Biochemist: The target is the YtzH-like protein from Virgibacillus: MLTVNDQLTVLHDILTEQSEECCGDINEYKQIKRIIQTLMANESITDEELLSLLPEIYNYGIQGEQAQNLEEHVTTNKGNIETWTSHIIQSNLE

The starting binder is this minibinder: SEEEELIEFAEEIIELFEALIKIVRRRVERSAEGPEERSEGLEKVIKAQKEKIKEKVEEKASRASNPEELREVFEEAFEWLYRFYLYLRRKLLR

Predicted starting complex, target first:
């Protein structure tokens, strides 16, 4: 089984790459959703701030799978992505 | 048919694999450390691992007799592709 840190590392990299490229694809959003589902099911996140962000990240994944404009979905969410990735780094690096 | 479902299942795993590998490829391309030599070796390792994952997924999924066993195959495959991604991340990325 992957550690929580491993899963957060993959999540962080996907989100960061989307923000840098200003575009996502459906397989990336499927993975975002899957990682969040796994993290929630395992109840492994104890950082309350990060825990509160998981539903937001999950919804971002759902909306990404259904987005008509993939570039706009990422750019509209850049501020959110920066918040999410910052908290992931804070949780994993400490 | 059952065979068509197994092919689609394996293809979904491979699509997820490719989405993660895209991150590695982009980051290697941006790196100054021997991009040409690393690219040739990288592609050989990626191809070998992709075929290994596909074969293992098809073999285990064909033995699954109910939805729970198939879900376990998917979860195991997900772990294999993430461990491989994390391995490449450590070896090739900062």
């Amino acid at each position: 089984m992957l550690t929580v840190n491993d899963q957060l590392t993959v999540l962080h990299d996907i989100l960061t790459e989307q923000s840098e490229e200003c575009c996502g694809d459906i397989n990336e959003y499927k993975q975002i959703k899957r990682i969040i589902q796994t993290l929630m099911a395992n109840e492994s996140i104890t950082d309350e701030e990060l825990l509160s962000l998981l539903p937001e990240i999950y919804n971002y994944g759902i909306q990404g799978e259904q987005a008509q404009n993939l570039e706009e979905h990422v750019t509209t969410n850049k501020g959110n992505i920066e918040t999410w990735t910052s908290h992931i780094i804070q949780s994993n690096l400490e | 048919s059952e065979e068509e479902e197994l092919i689609e299942f394996a293809e979904e795993i491979i699509e997820l694999f490719e989405a993660l590998i895209k991150i590695v490829r982009r980051r290697v391309e941006r790196s100054a450390e021997g991009p040409e030599e690393r690219s040739e070796g990288l592609e050989k390792v990626i191809k070998a691992q992709k075929e290994k994952i596909k074969e293992k997924v098809e073999e285990k999924a064909s033995r699954a007799s109910n939805p729970e066993e198939l879900r376990e195959v998917f979860e195991e495959a997900f772990e294999w592709l993430y461990r491989f991604y994390l391995y490449l991340r450590r070896k090739l990325l900062r």

Structural biologist: All structures and binding effects here are predicted by computer, not measured in a laboratory.

Biochemist: What does E75D+Y85K do? In the binder's third helix, E75 grazes target R34, while Y85 rests on target V10 and D13, hydrogen-bonding to the latter.

Structural biologist: Predicted affinity falls steeply, and the binder cannot be placed reliably. Lysine could pair with D13 but probably cannot replace the ring's cover over V10, though neither swap is isolated. The starting binder remains the template, the design that new swaps are made on.

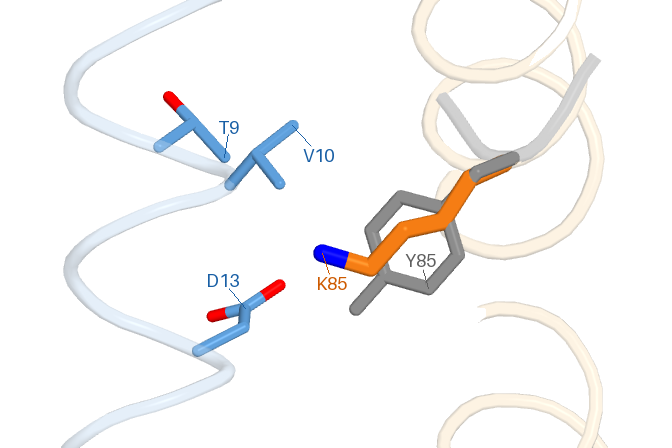
Y85K laid onto the earlier pose near target T9, V10 and D13, with the old side chain gray, the new one orange and target residues blue. The close-ups each come from a single predicted structure, whose polar contacts are dashed; a bond that most other predictions lack is treated as absent in the text.

Biochemist: And E15G+Y82M? Binder E15, in the first helix, brushes target N27; Y82 nestles against target L2, V10 and I35 and hydrogen-bonds to Q31.

Structural biologist: Predicted binding is essentially unchanged, so the template stays. G15 still only brushes target N27. Methionine loses Q31 and I35 but keeps L2 and V10, suggesting that hydrophobic contact matters more here than the hydroxyl.

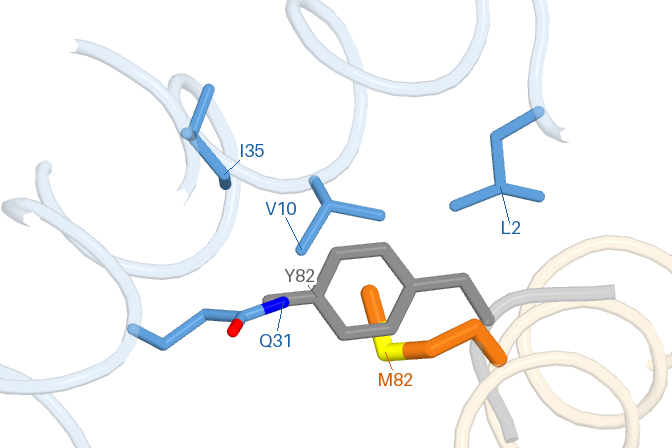
Y82M beside target L2, V10, Q31 and I35.

Biochemist: What about E15S+R89K? Besides E15, that changes third-helix R89, which lies along target T9 and forms a salt bridge with D13.

Structural biologist: It is predicted to bind worse. Serine remains marginal. Lysine keeps the bridge but leaves T9, and binder R27 loses its own bridge to D13. Arginine's longer reach and flat tip may supply packing that charge alone cannot.

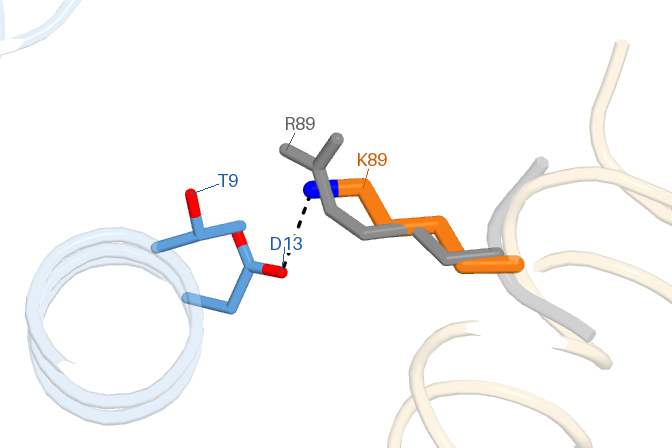
R89K beside target T9 and D13.

Biochemist: How does F74Y+F78I fare? Both sit in the third helix, with F74 skimming target R34 and F78 pressed against it.

Structural biologist: This design outperforms the template in silico and replaces it. Both Y74 and I78 now lie against target R34. An arginine offers a long nonpolar stem and a polar tip, which may suit isoleucine and tyrosine together, but I cannot divide the credit.

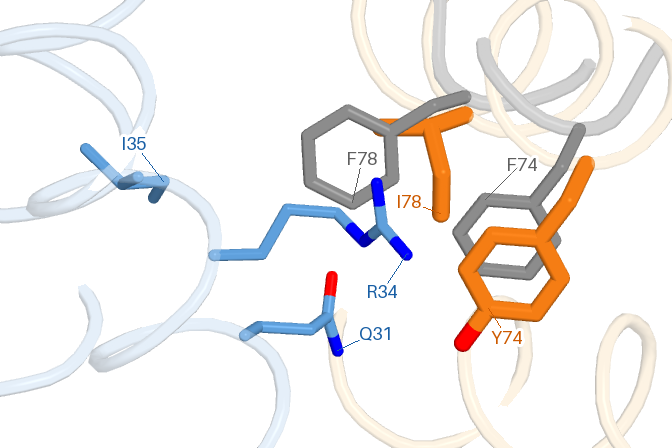
F74Y and F78I near target Q31, R34 and I35.

Biochemist: Take K22R+R26G+E55R. In the first helix, K22 pairs with target D25 and E28, and R26 with target E17 and E21. Second-helix E55 has no lasting contact.

Structural biologist: Predicted binding is reduced. R22 holds only D25, while G26 and R55 make no stable contact. Losing salt bridges to this acidic patch is the likely cost, and glycine may also loosen the helix.

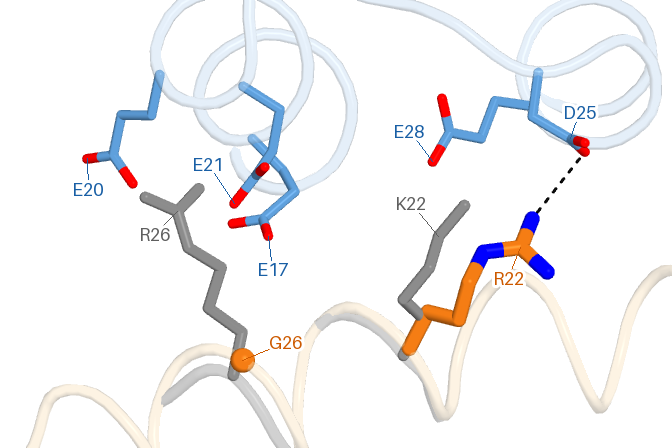
K22R and R26G near target E17, E20, E21, D25 and E28.

Biochemist: And R26K+E75W+R83Y? R26 has those glutamate partners, E75 grazes target R34, and third-helix R83 just reaches target M1 and L2.

Structural biologist: It is predicted to bind far worse. K26 keeps E21 but loses E17. Yet W75 settles against R34, and Y83 contacts M1 and L2 and hydrogen-bonds to their backbone, so the contacts do not explain a drop this large.

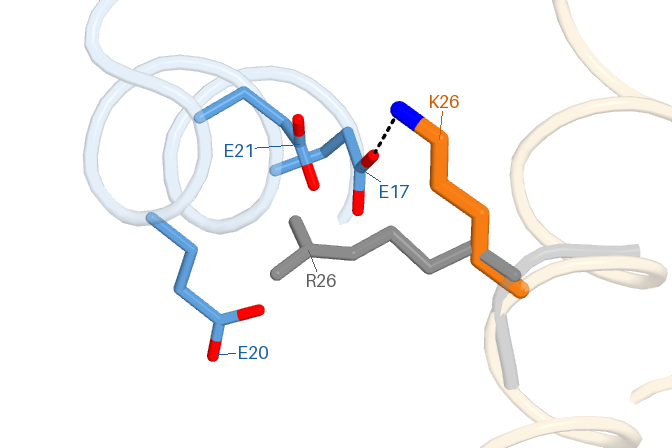
R26K near target E17, E20 and E21.

Biochemist: What happens with Y74F+L86F? Y74 leans on target R34, and third-helix L86 covers target D6, T9 and V10.

Structural biologist: Predicted affinity holds about level, and the template is kept. F74 lets go of R34, F86 retains D6 and T9 but not V10, and first-helix contacts rearrange. Position 86 seems to tolerate another hydrophobic residue, although opposing effects could be cancelling.

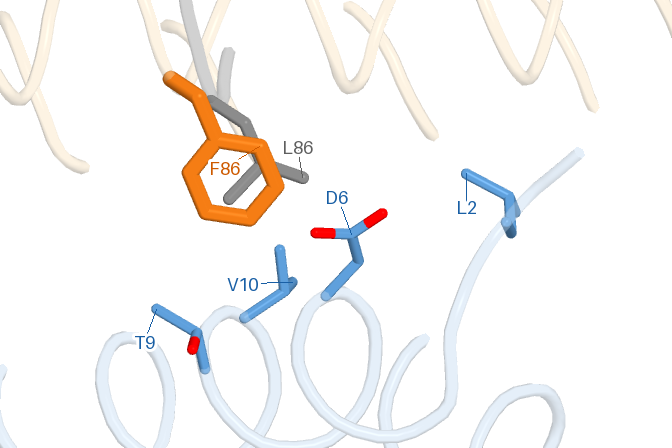
L86F near target L2, D6, T9 and V10.

Biochemist: How about R30K+E79I+R89K? First-helix R30 bridges to target E17 and E20. Third-helix E79 touches target M1 and L2, hydrogen-bonding to M1's backbone, and R89 holds T9 and D13.

Structural biologist: That combination underperforms in silico. Binder K30 keeps only E20, I79 only L2, and K89 only D13. Each loses a partner, so the cost may be shared, and lysine again looks an incomplete substitute for arginine.

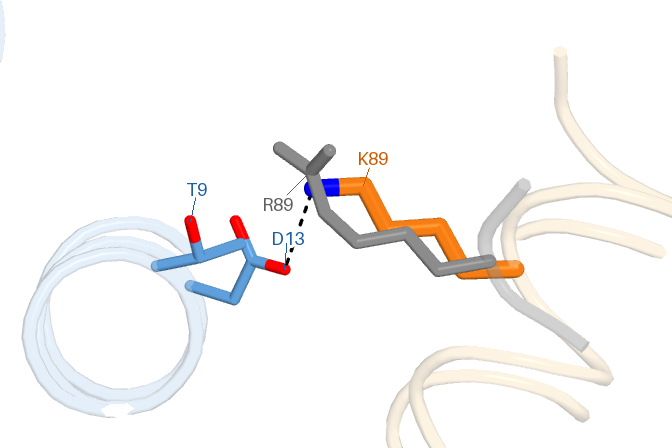
R89K near target T9 and D13.

Biochemist: Consider Y74D+E79W+Y85N. Y74 meets target R34, E79 the target's first residues, and Y85 target V10 and D13.

Structural biologist: Predicted binding is sharply reduced, with no dependable binding arrangement to inspect. Two rings give way to small polar groups, and tryptophan may crowd the target's N-terminus. Both designs lacking Y85 lose their placement, which hints at its importance without isolating it.

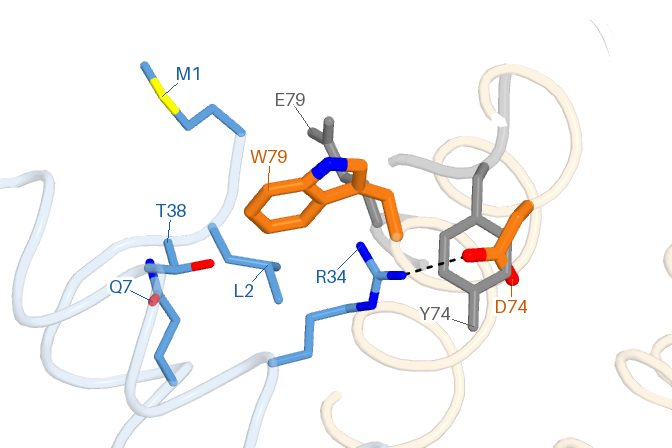
E79W and Y74D near target M1, L2, Q7, R34 and T38.

Biochemist: What of L86N+R89M? These binder residues cover the target's helix from D6 to D13, where R89 makes its salt bridge.

Structural biologist: The pair is predicted to diminish binding greatly. N86 hydrogen-bonds to D6 and keeps T9 but leaves V10; M89 scarcely reaches D13. The new hydrogen bond probably cannot repay the lost hydrophobic cover and charge pairing.

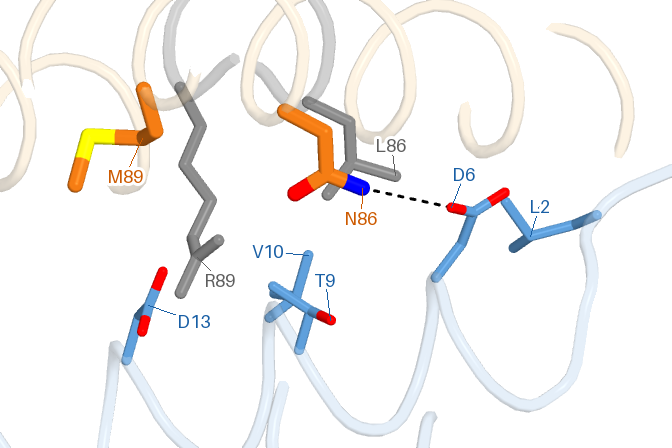
L86N and R89M near target L2, D6, T9, V10 and D13.

Biochemist: And E12D+Y82L? First-helix E12 pairs with target K30. In this template, Y82 touches target L2, V10, Q31 and I35, hydrogen-bonding to Q31.

Structural biologist: It is predicted to bind about as well, so neither swap is adopted. D12 preserves the bridge and adds contact with target N27. Leucine gives up I35 and the hydrogen bond but keeps the rest, again suggesting that nonpolar bulk suffices.

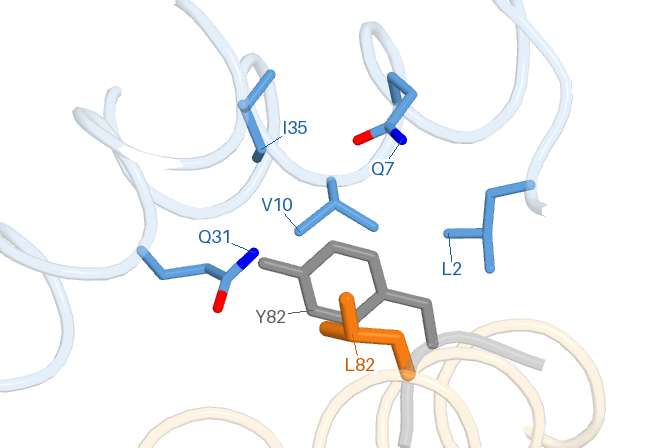
Y82L among target L2, Q7, V10, Q31 and I35.

Biochemist: What does R26G+R27M do? These neighboring binder arginines form salt bridges, R26 with target E17 and E21, R27 with target D13.

Structural biologist: Predicted affinity falls. G26 loses its partners, M27 hardly meets D13, and binder L20 slips off target I14 and Q31. Removing both positive charges opposite an acidic helix is a plausible cause, but their shares are unclear.

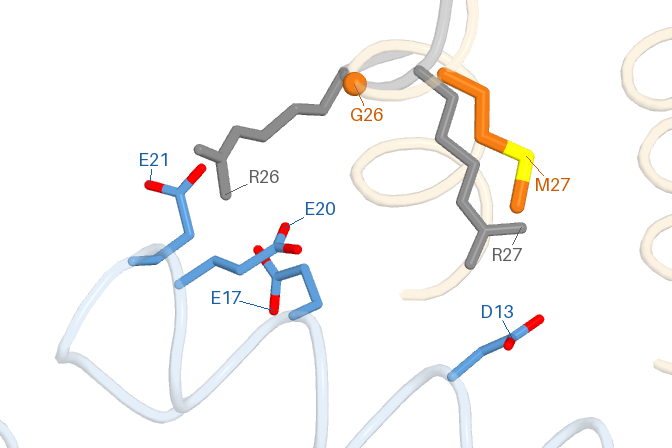
R26G and R27M near target D13, E17, E20 and E21.

Biochemist: Suppose it is R26G+R27M+E79D, also shortening the glutamate that hydrogen-bonds to the backbone of target M1?

Structural biologist: That also underperforms the template in silico. D79 leaves M1 and L2 for a salt bridge with target R34, which apparently does not make up for the contacts missing at binder positions 26 and 27.

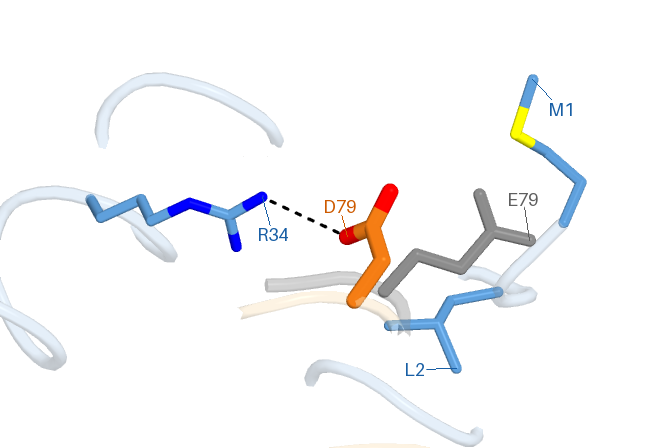
E79D near target M1, L2 and R34.

Biochemist: How does L20S+R89Y fare? First-helix L20 sits against target I14 and Q31, and R89 against T9 and D13.

Structural biologist: Predicted binding drops drastically, and where the binder sits becomes uncertain. Serine is probably too small and polar to cover I14, and tyrosine has no positive charge for D13. Either loss could be responsible.

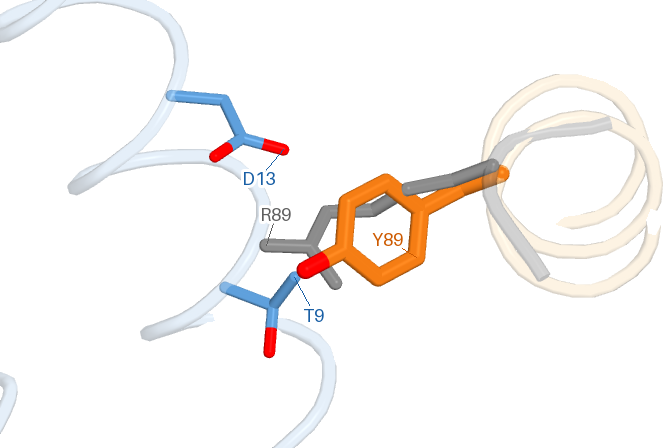
R89Y near target T9 and D13.

Biochemist: And L16T+Y82M? First-helix L16 touches target N27, K30 and Q31, with a backbone hydrogen bond to Q31. Y82 occupies the patch around target L2 and V10.

Structural biologist: There is no real change in predicted affinity, and the template stands. T16 keeps only its packing with Q31, while M82 reaches L2, V10, Q31 and I35. Binder Y74 and I78 also pick up Q31, which may offset the losses.

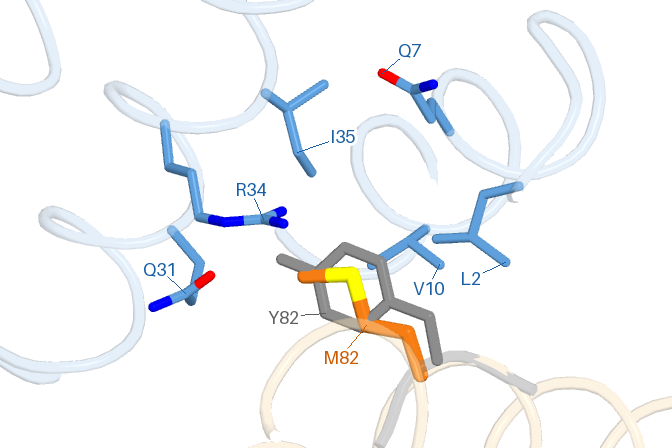
Y82M among target L2, Q7, V10, Q31, R34 and I35.

Biochemist: What about E8A+E15G+R27M, all in the first helix? E8 has no lasting contact, E15 brushes target N27, and binder R27 bridges to target D13.

Structural biologist: This set is predicted to boost binding and becomes the template. A8 stays clear of the target, G15 makes a backbone hydrogen bond to target N27, and M27 only skims D13. Shedding two glutamates may ease repulsion from an acidic target, and glycine may allow a closer approach, though it made no such bond alongside Y82M. The R27 bridge looks dispensable here, pointing toward R26G as the earlier liability.

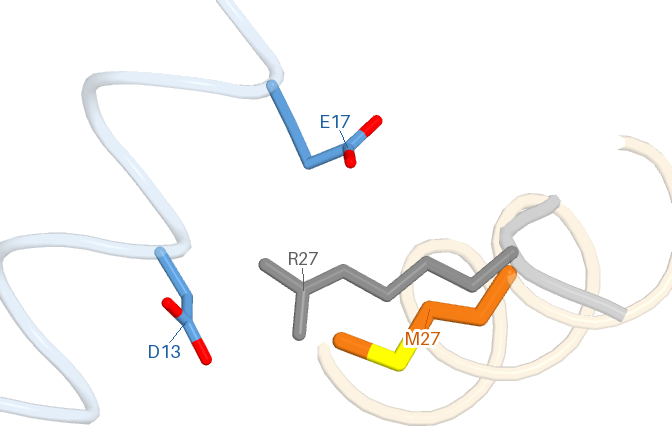
R27M near target D13 and E17.

Biochemist: Take K22R+A48V+E58R. K22 pairs with target D25 and E28, while second-helix A48 and E58 have no regular partners.

Structural biologist: It is predicted to bind worse than the new template. R22 keeps only E28, and binder G15 and L16 lose their backbone hydrogen bonds. Lysine may fit between the acids better, although V48 and R58, still out of contact, could act indirectly.

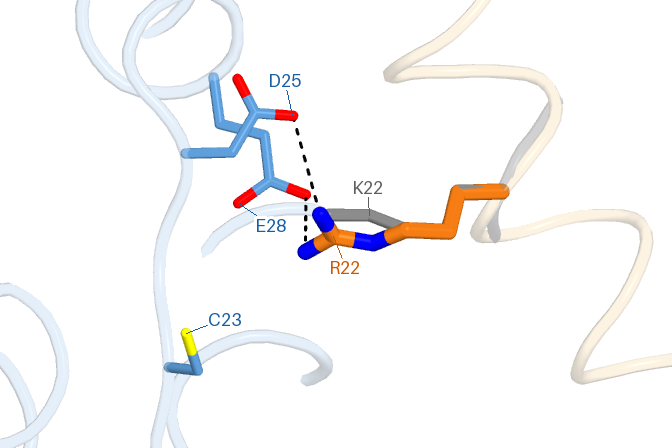
K22R near target C23, D25 and E28.

Biochemist: And G15H+M27N+L86K? Binder G15 hydrogen-bonds to target N27, M27 skims D13, and L86 covers D6, T9 and V10.

Structural biologist: Predicted affinity plunges. H15 touches target N27 without the backbone bond, and the binder's new N27 hydrogen-bonds to target E17. K86 bonds to target N5 and D6 but abandons T9 and V10, while binder L16 loses several contacts. As with asparagine at 86, polar bonds seem a poor trade for hydrophobic cover, though histidine may also disrupt the fit.

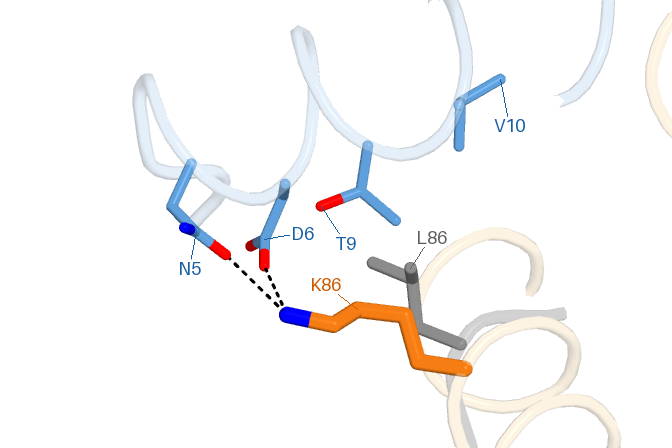
L86K near target N5, D6, T9 and V10.

Biochemist: Which design comes out best overall?

Structural biologist: The one carrying E8A+E15G+R27M+F74Y+F78I. It is predicted to bind far better than the start, with a confidently modelled interface. Its sequence is: SEEEELIAFAEEIIGLFEALIKIVRRMVERSAEGPEERSEGLEKVIKAQKEKIKEKVEEKASRASNPEELREVYEEAIEWLYRFYLYLRRKLLR

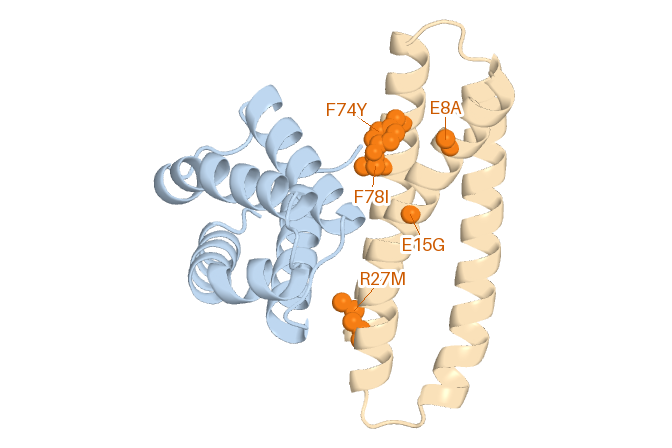
The whole final complex, with the target pale blue, the binder pale orange and side chains that differ from the start as orange spheres.

Biochemist: So what does this target want from a binder?

Structural biologist: The predictions favor a hydrophobic center bordered by matched charges, presented by the binder's first and third helices. Binder L20 and I23 cover target I14, while Y82, Y85 and L86 surround target V10. Position 82 accepts tyrosine, methionine or leucine; 85 is best left as tyrosine, and 86 hydrophobic. Binder Y74 and I78 suit target R34, E79 hydrogen-bonds to the target's N-terminal backbone, and G15 and L16 sit close to target N27.

For charges, they favor binder R89 against target D13, R26 against E17 and E21, R30 against E20, and K22 between D25 and E28, with an acid at binder position 12 facing target K30. They disfavor small or polar replacements at 20, 85 and 86, giving up arginine at 26 or 89, and assuming that lysine and arginine are interchangeable. Since the swaps all come in groups, these preferences are inferred from patterns across designs.